The target was the CI repressor from Gluconacetobacter, or possibly one domain of it, and the binder was a nanobody of 124 residues. All structures and binding effects described here were computed, and none was measured.

Target sequence: MDVSSIIKRAGGVVAVARAINRHPSTISGWRRVPAEVAVDVAQLAGLEPSDIRPDVFRDPKSLAHGEIAA

Starting nanobody: QVQLQESGGGLEQAGDSLRLSCAASGLRFGLVAMGWFRQAPGKEREFVAYINLLLDTIYYTNSVKGRFTISRDNAKNTVYLQMNSLKPEDTAVYYCARGYIGGDPDDEDDYNYWGQGTQVTVSS

Computed backbone of the complex, before any changes:
Amino acid sequence: MDVSSIIKRAGGVVAVARAINRHPSTISGWRRVPAEVAVDVAQLAGLEPSDIRPDVFRDPKSLAHGEIAA
Amino acid sequence: QVQLQESGGGLEQAGDSLRLSCAASGLRFGLVAMGWFRQAPGKEREFVAYINLLLDTIYYTNSVKGRFTISRDNAKNTVYLQMNSLKPEDTAVYYCARGYIGGDPDDEDDYNYWGQGTQVTVSS
Repeated sequence: MDVSSIIKRAGGVVAVARAINRHPSTISGWRRVPAEVAVDVAQLAGLEPSDIRPDVFRDPKSLAHGEIAA
Repeated sequence: QVQLQESGGGLEQAGDSLRLSCAASGLRFGLVAMGWFRQAPGKEREFVAYINLLLDTIYYTNSVKGRFTISRDNAKNTVYLQMNSLKPEDTAVYYCARGYIGGDPDDEDDYNYWGQGTQVTVSS
């Protein structure tokens, strides 16, 4: 899913900016969702963080039972 | 993981009031939309009420406007449905659901987590 589709699902640039306390121009300039806000943006968009940043987050459905908490 | 727990269902007489609760866990409460849906026996599940917790936008289906009120308690991560002037046609299993901020309020496909449901029965 591309960044513009993620932002639309999340309610648009202004809604995302309000939710994560960033300037709207920062969100509109994204080539991808930054990892540091991916959890929040995923919640706004009704996605998992791994749908947005699979390079940073593991898909909980594919790895949920194989991961052991410390 | 997101979990939604409905409570407050029961048997009421027509004209009575009832408040449903939906306790949410595993989410940032102010970053989601929440909806109430209901399913009567032999019918499709239908939209009842919606609140956008980021923007505080509220919608109701027409048959409940003026009788039902959706509200929130941020301290308890809970959404309420206050149901006044109950009618027998309000009899259904009521589900709370979590949706995304940019979703359509009445589109079930824009909700990705659902509670187990709570039965509301209104006798005449």

Residues were numbered sequentially along each chain, not by an antibody scheme. The site on the target was mostly helical, comprising K8 to A10, A15, R18, A19, V39, D40 and A42 to A45, with G11 and G46 in loops. Each mutant was made from the best design so far, the incumbent, and compared with it.

## Position 101, I to Y

Versus the incumbent, the mutant with I to Y at position 101 was probably a much weaker binder. In CDR3, I101 had packed against target A10 and L44 and made a backbone-to-backbone hydrogen bond with L44. The mutant could not be docked with confidence. The ring may have been too large for a place where the main chains met so closely, and I101 stayed.

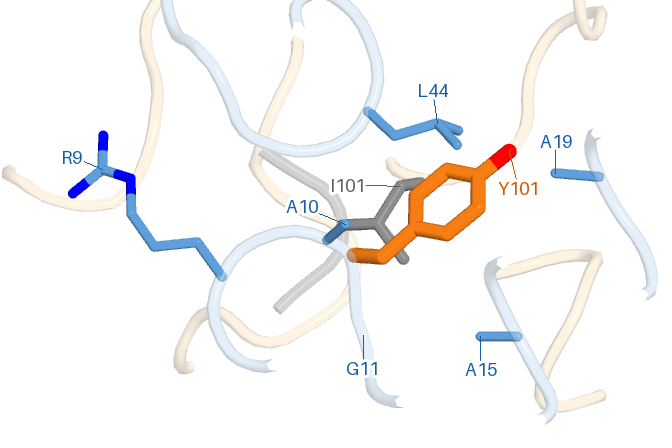
I to Y at position 101 near target A10, G11 and L44, with the old side chain gray, the new one orange and target residues blue. In every panel, a dashed line is a polar contact in that particular model; the text counts only contacts that most of the models share.

## Position 103, G to R

Changing G to R at position 103 greatly loosened the predicted hold on the target. This CDR3 glycine had only grazed target R9, and the mutant had no reliable pose. Arginine may have been repelled by R9, or the loop may have needed glycine's flexibility. G103 was kept.

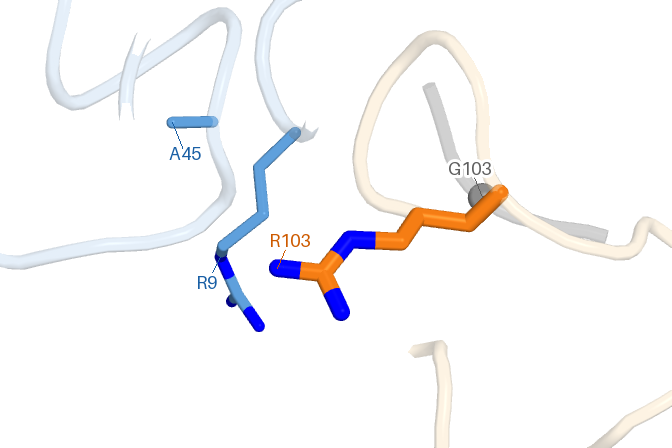
G to R at position 103, laid onto the earlier pose, near target R9 and A45.

## Position 28, R to Y

The substitution of R to Y at position 28 was predicted to reduce affinity. R28, in CDR1, had formed a salt bridge with target D40, packed against Q43 and joined it through a backbone hydrogen bond. No dependable pose emerged with tyrosine, which lacks the charge to pair with D40. The incumbent stood.

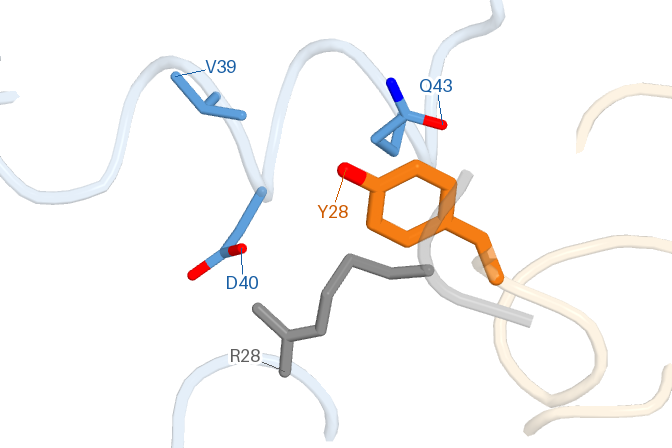
R to Y at position 28 near target V39, D40 and Q43.

## Position 54, L to D

The computed outcome of L to D at position 54 was a loss of binding. L54, in CDR2, had rested on target A15, R18 and A19, with a backbone hydrogen bond to R18. Aspartate might in principle have paired with R18, but the mutant's placement was uncertain. Burying a charge against alanines was plausibly too costly, and leucine remained.

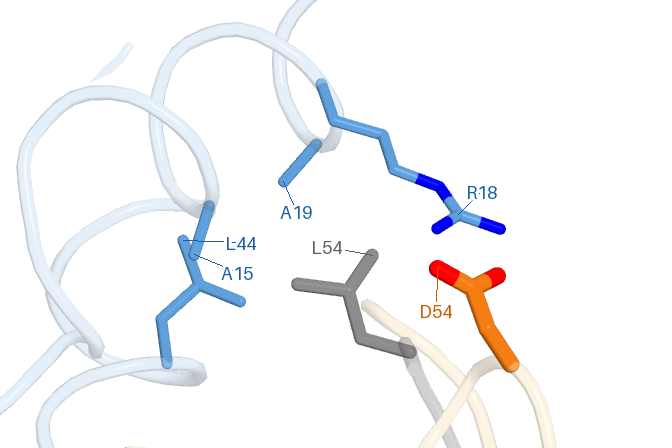
L to D at position 54, laid onto the earlier pose, near target A15, R18 and A19.

## Position 100, Y to E

With Y to E at position 100, the mutant was probably far weaker than the incumbent. The CDR3 tyrosine had lain against target R9, A45 and G46, whereas glutamate gave no trustworthy pose. This suggested that a broad ring suited the surface by R9 better than an opposite charge did. The substitution was discarded.

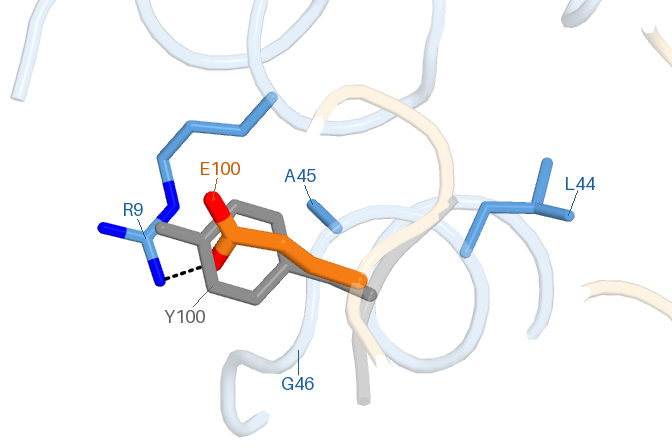
Y to E at position 100 near target R9, A45 and G46.

## Position 31, L to I

Changing L to I at position 31 left the modelled hold about as tight as before. Both isomers at this CDR1 position packed against target A19, D40, Q43 and L44. Nearby, binder R28 gained a hydrogen bond to the backbone of A19 but stopped packing on Q43, changes that may have offset each other. The incumbent kept L31.

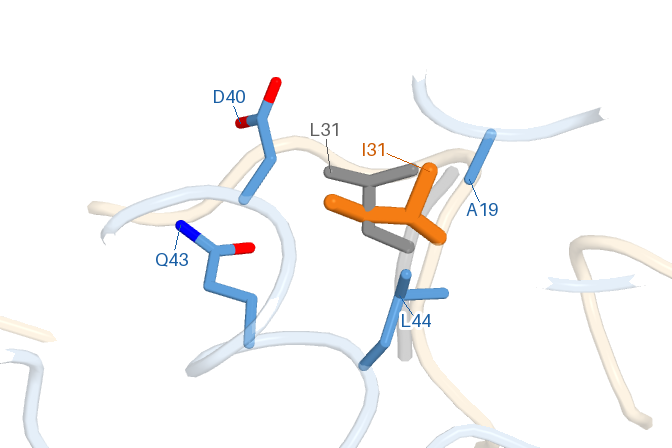
L to I at position 31 near target A19, D40, Q43 and L44.

## Position 28, R to E

The substitution of R to E at position 28 was expected to lower affinity. It put a negative charge where arginine had paired with target D40, and no convincing pose was found. Together with the tyrosine mutant, this pointed to a need for positive charge here. R28 was retained.

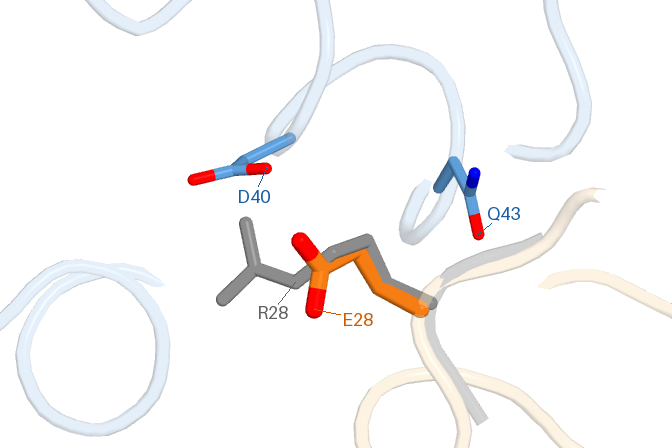
R to E at position 28, laid onto the earlier pose, near target D40 and Q43.

## Position 113, Y to N

The predicted outcome of Y to N at position 113 was a gain in binding. The CDR3 tyrosine had only brushed target E48, and asparagine made no lasting contact. Elsewhere, binder I101 began to pack on target G11, while binder L54 lost its packing and hydrogen bond with R18. These shifts did not clearly explain the gain. The mutant became the incumbent.

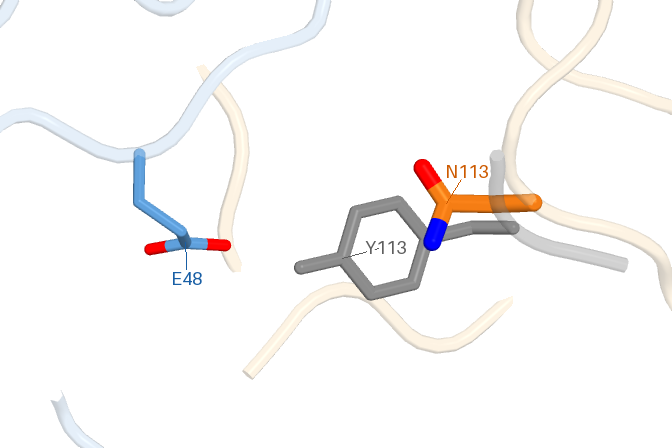
Y to N at position 113 near target E48.

## Position 100, Y to W

Against the new incumbent, the mutant with Y to W at position 100 was probably the stronger binder. Tyrosine by then packed on target R9 and A45, and tryptophan kept the same partners. Its larger ring may have covered them more fully, since aromatic faces lie well against arginine. That reading also fitted the loss with glutamate. W100 was carried forward alongside N113.

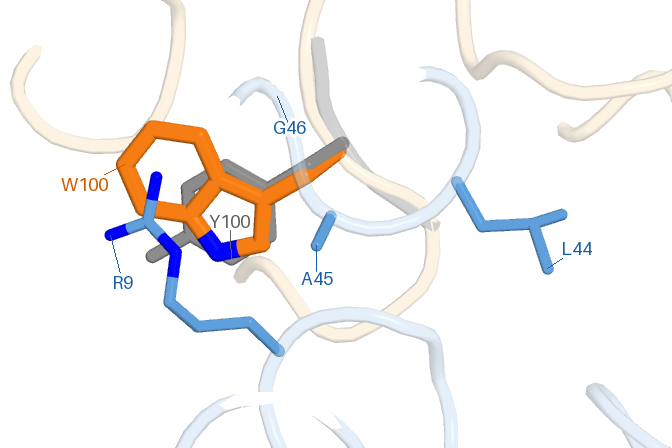
Y to W at position 100 near target R9, A45 and G46.

## Position 31, L to I in a new background

Changing L to I at position 31, now with W100 and N113 present, made the predicted hold much looser. Leucine had packed on target D40, Q43 and L44, and isoleucine added A19. Binder R28 again gained a hydrogen bond to the A19 backbone, but I101 lost touch with G11. The contacts hardly accounted for so large a drop. A substitution tolerated in one background had proved costly in another, and L31 stayed.

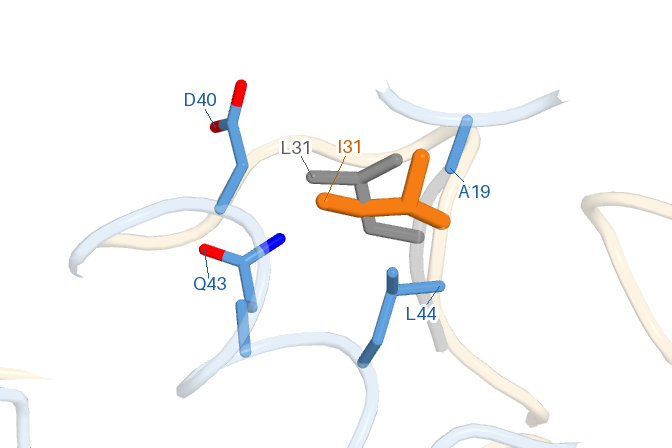
L to I at position 31 near target A19, D40, Q43 and L44.

## Position 98, R to K

The substitution of R to K at position 98 was predicted to reduce affinity sharply. R98, in CDR3, had hydrogen-bonded to the backbone of target Q43, whereas lysine merely skimmed G46. Binder N112 also lost its hydrogen bond to the G46 backbone, and new packing of binder L31 on A19 and binder V32 on Q43 did not compensate. Because the charge was unchanged, arginine's reach and hydrogen-bonding geometry were probably what mattered. R98 was kept.

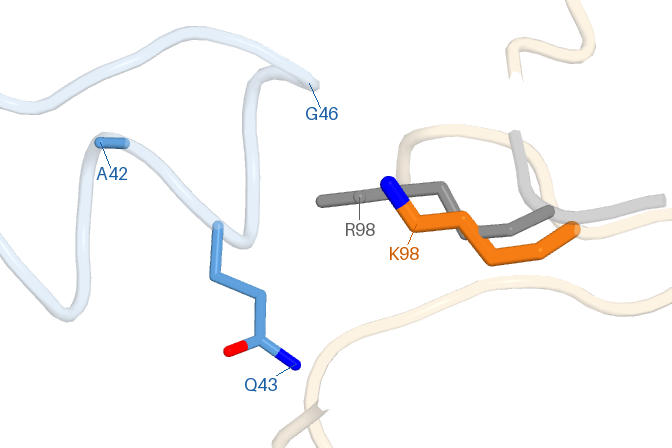
R to K at position 98 near target A42, Q43 and G46.

## Position 112, N to D

The modelled outcome of N to D at position 112 was a large loss of binding. The CDR3 asparagine had hydrogen-bonded to the backbone of target G46, which aspartate scarcely contacted. The two are almost identical in shape, but only the amide can donate a hydrogen bond to a backbone carbonyl, the likely partner here. The incumbent was unchanged.

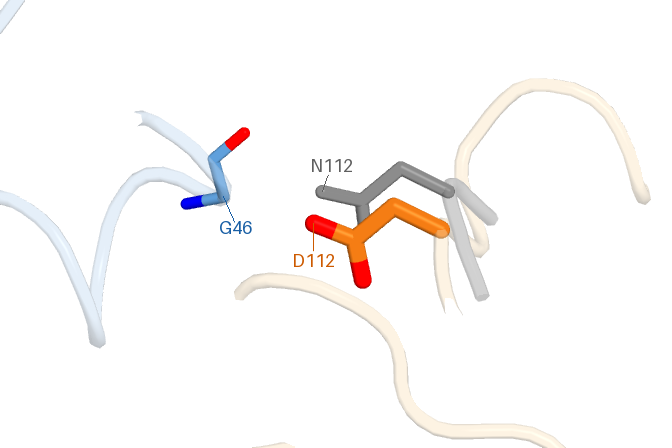
N to D at position 112 near target G46.

## Position 27, L to T

The mutant with L to T at position 27 was probably a weaker binder than the incumbent. Leucine had made only glancing contact with target Q43, while threonine formed a hydrogen bond to it, so the contacts did not explain the loss. Leucine may have helped to support the CDR1 loop, and it was retained.

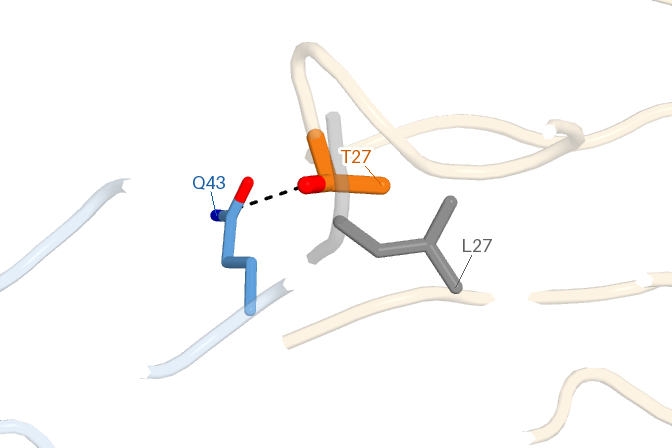
L to T at position 27 near target Q43.

## Position 54, L to M

Changing L to M at position 54 loosened the computed hold. Methionine packed on target A15, R18 and A19, as leucine did in the incumbent, and added a backbone hydrogen bond to R18. The extra bond brought no net benefit, perhaps because a long, flexible side chain fitted this patch poorly. The mutant was set aside.

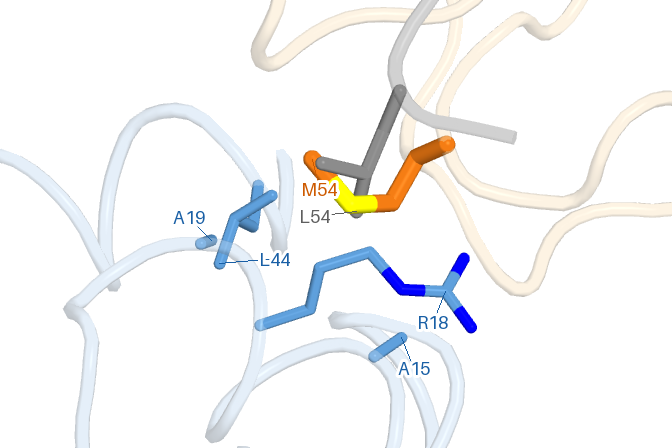
L to M at position 54 near target A15, R18 and A19.

## Position 54, L to V

The substitution of L to V at position 54 was predicted to enhance affinity. Valine kept the packing on target A15, R18 and A19. In CDR1, binder R28 gained packing on V39 and D40, and L31 on A19. A shorter side chain may have let the neighbouring loop settle closer. Given the aspartate and methionine results, the position appeared to prefer something both compact and nonpolar. This mutant became the incumbent.

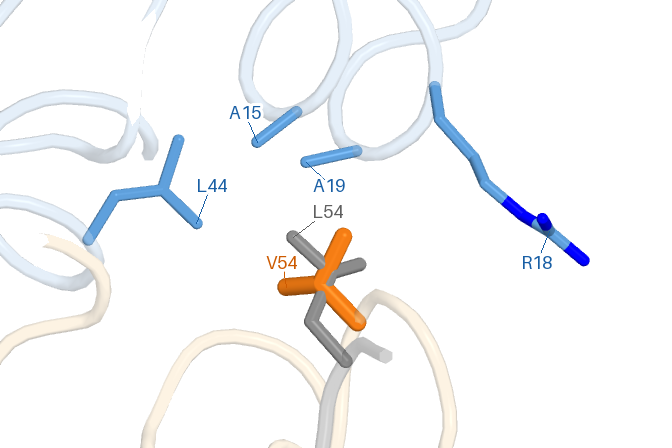
L to V at position 54 near target A15, R18 and A19.

## Position 31, L to T

The expected outcome of L to T at position 31 was a severe loss of binding. Leucine had nestled among target A19, D40, Q43 and L44, and with threonine no pose could be assigned confidently. Threonine is smaller and more polar, and like isoleucine it branches close to the backbone. Leucine's shape and nonpolar bulk probably both counted, and it stayed.

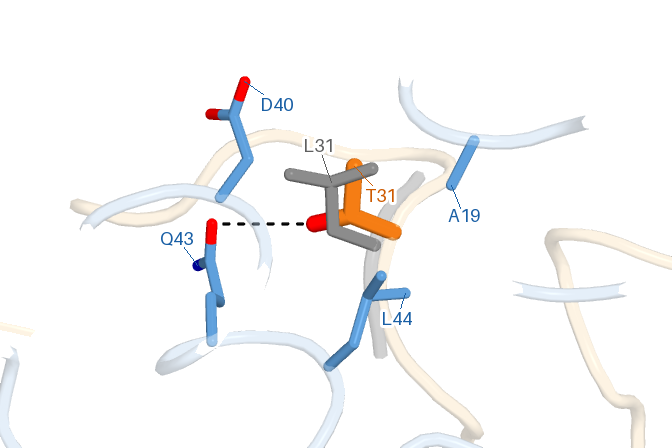
L to T at position 31 near target A19, D40, Q43 and L44.

## Position 113, N to Y

Versus the incumbent, the mutant with N to Y at position 113 was probably about as good a binder. Neither residue made a persistent contact with the target. The earlier benefit of asparagine was thus not evident once W100 and V54 were present, which suggested an indirect effect that depended on the background. N113 was left in place.

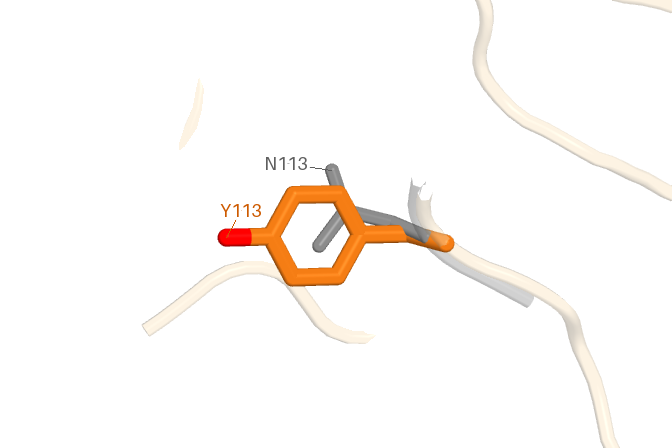
N to Y at position 113, with no target residue close enough to be drawn.

## The complex as a whole

The best design carried L to V at position 54, Y to W at position 100 and Y to N at position 113. It was predicted to bind far better than the starting nanobody, although its modelled interface was only moderately confident.

Final nanobody: QVQLQESGGGLEQAGDSLRLSCAASGLRFGLVAMGWFRQAPGKEREFVAYINLVLDTIYYTNSVKGRFTISRDNAKNTVYLQMNSLKPEDTAVYYCARGWIGGDPDDEDDYNNWGQGTQVTVSS

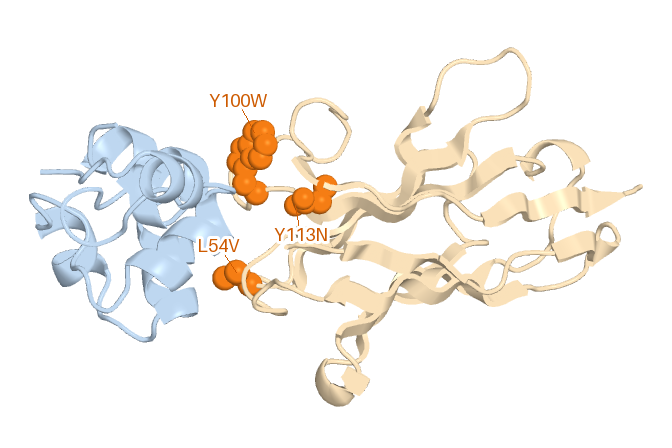
The whole final complex, with the target pale blue, the binder pale orange and the side chains that differ from the start as orange spheres.

The predictions favored fitted nonpolar side chains on the target's alanine-rich surface. These were leucine at binder position 31 against A19, D40, Q43 and L44, a compact valine at 54 against A15, R18 and A19, and isoleucine at 101 against A10, G11 and L44. A large aromatic ring at 100, best as tryptophan, covered target R9 and A45.

Around this packing, the models favored arginine at binder position 28 to pair with target D40, arginine at 98 to reach the Q43 backbone, and asparagine at 112 to reach the G46 backbone. The main chain of binder I101 and G102 bonded to that of target L44 and R9, respectively. Position 113 showed no consistent preference.

The predictions disfavored acidic residues at binder positions 28, 54, 100 and 112, even beside a target arginine. They also went against tyrosine at 28 or 101, arginine in place of G103, methionine at 54 and threonine at 27 or 31. Even lysine at 98 and, in the later background, isoleucine at 31 were costly, so exact side-chain shape appeared to matter more than chemical similarity or an added contact.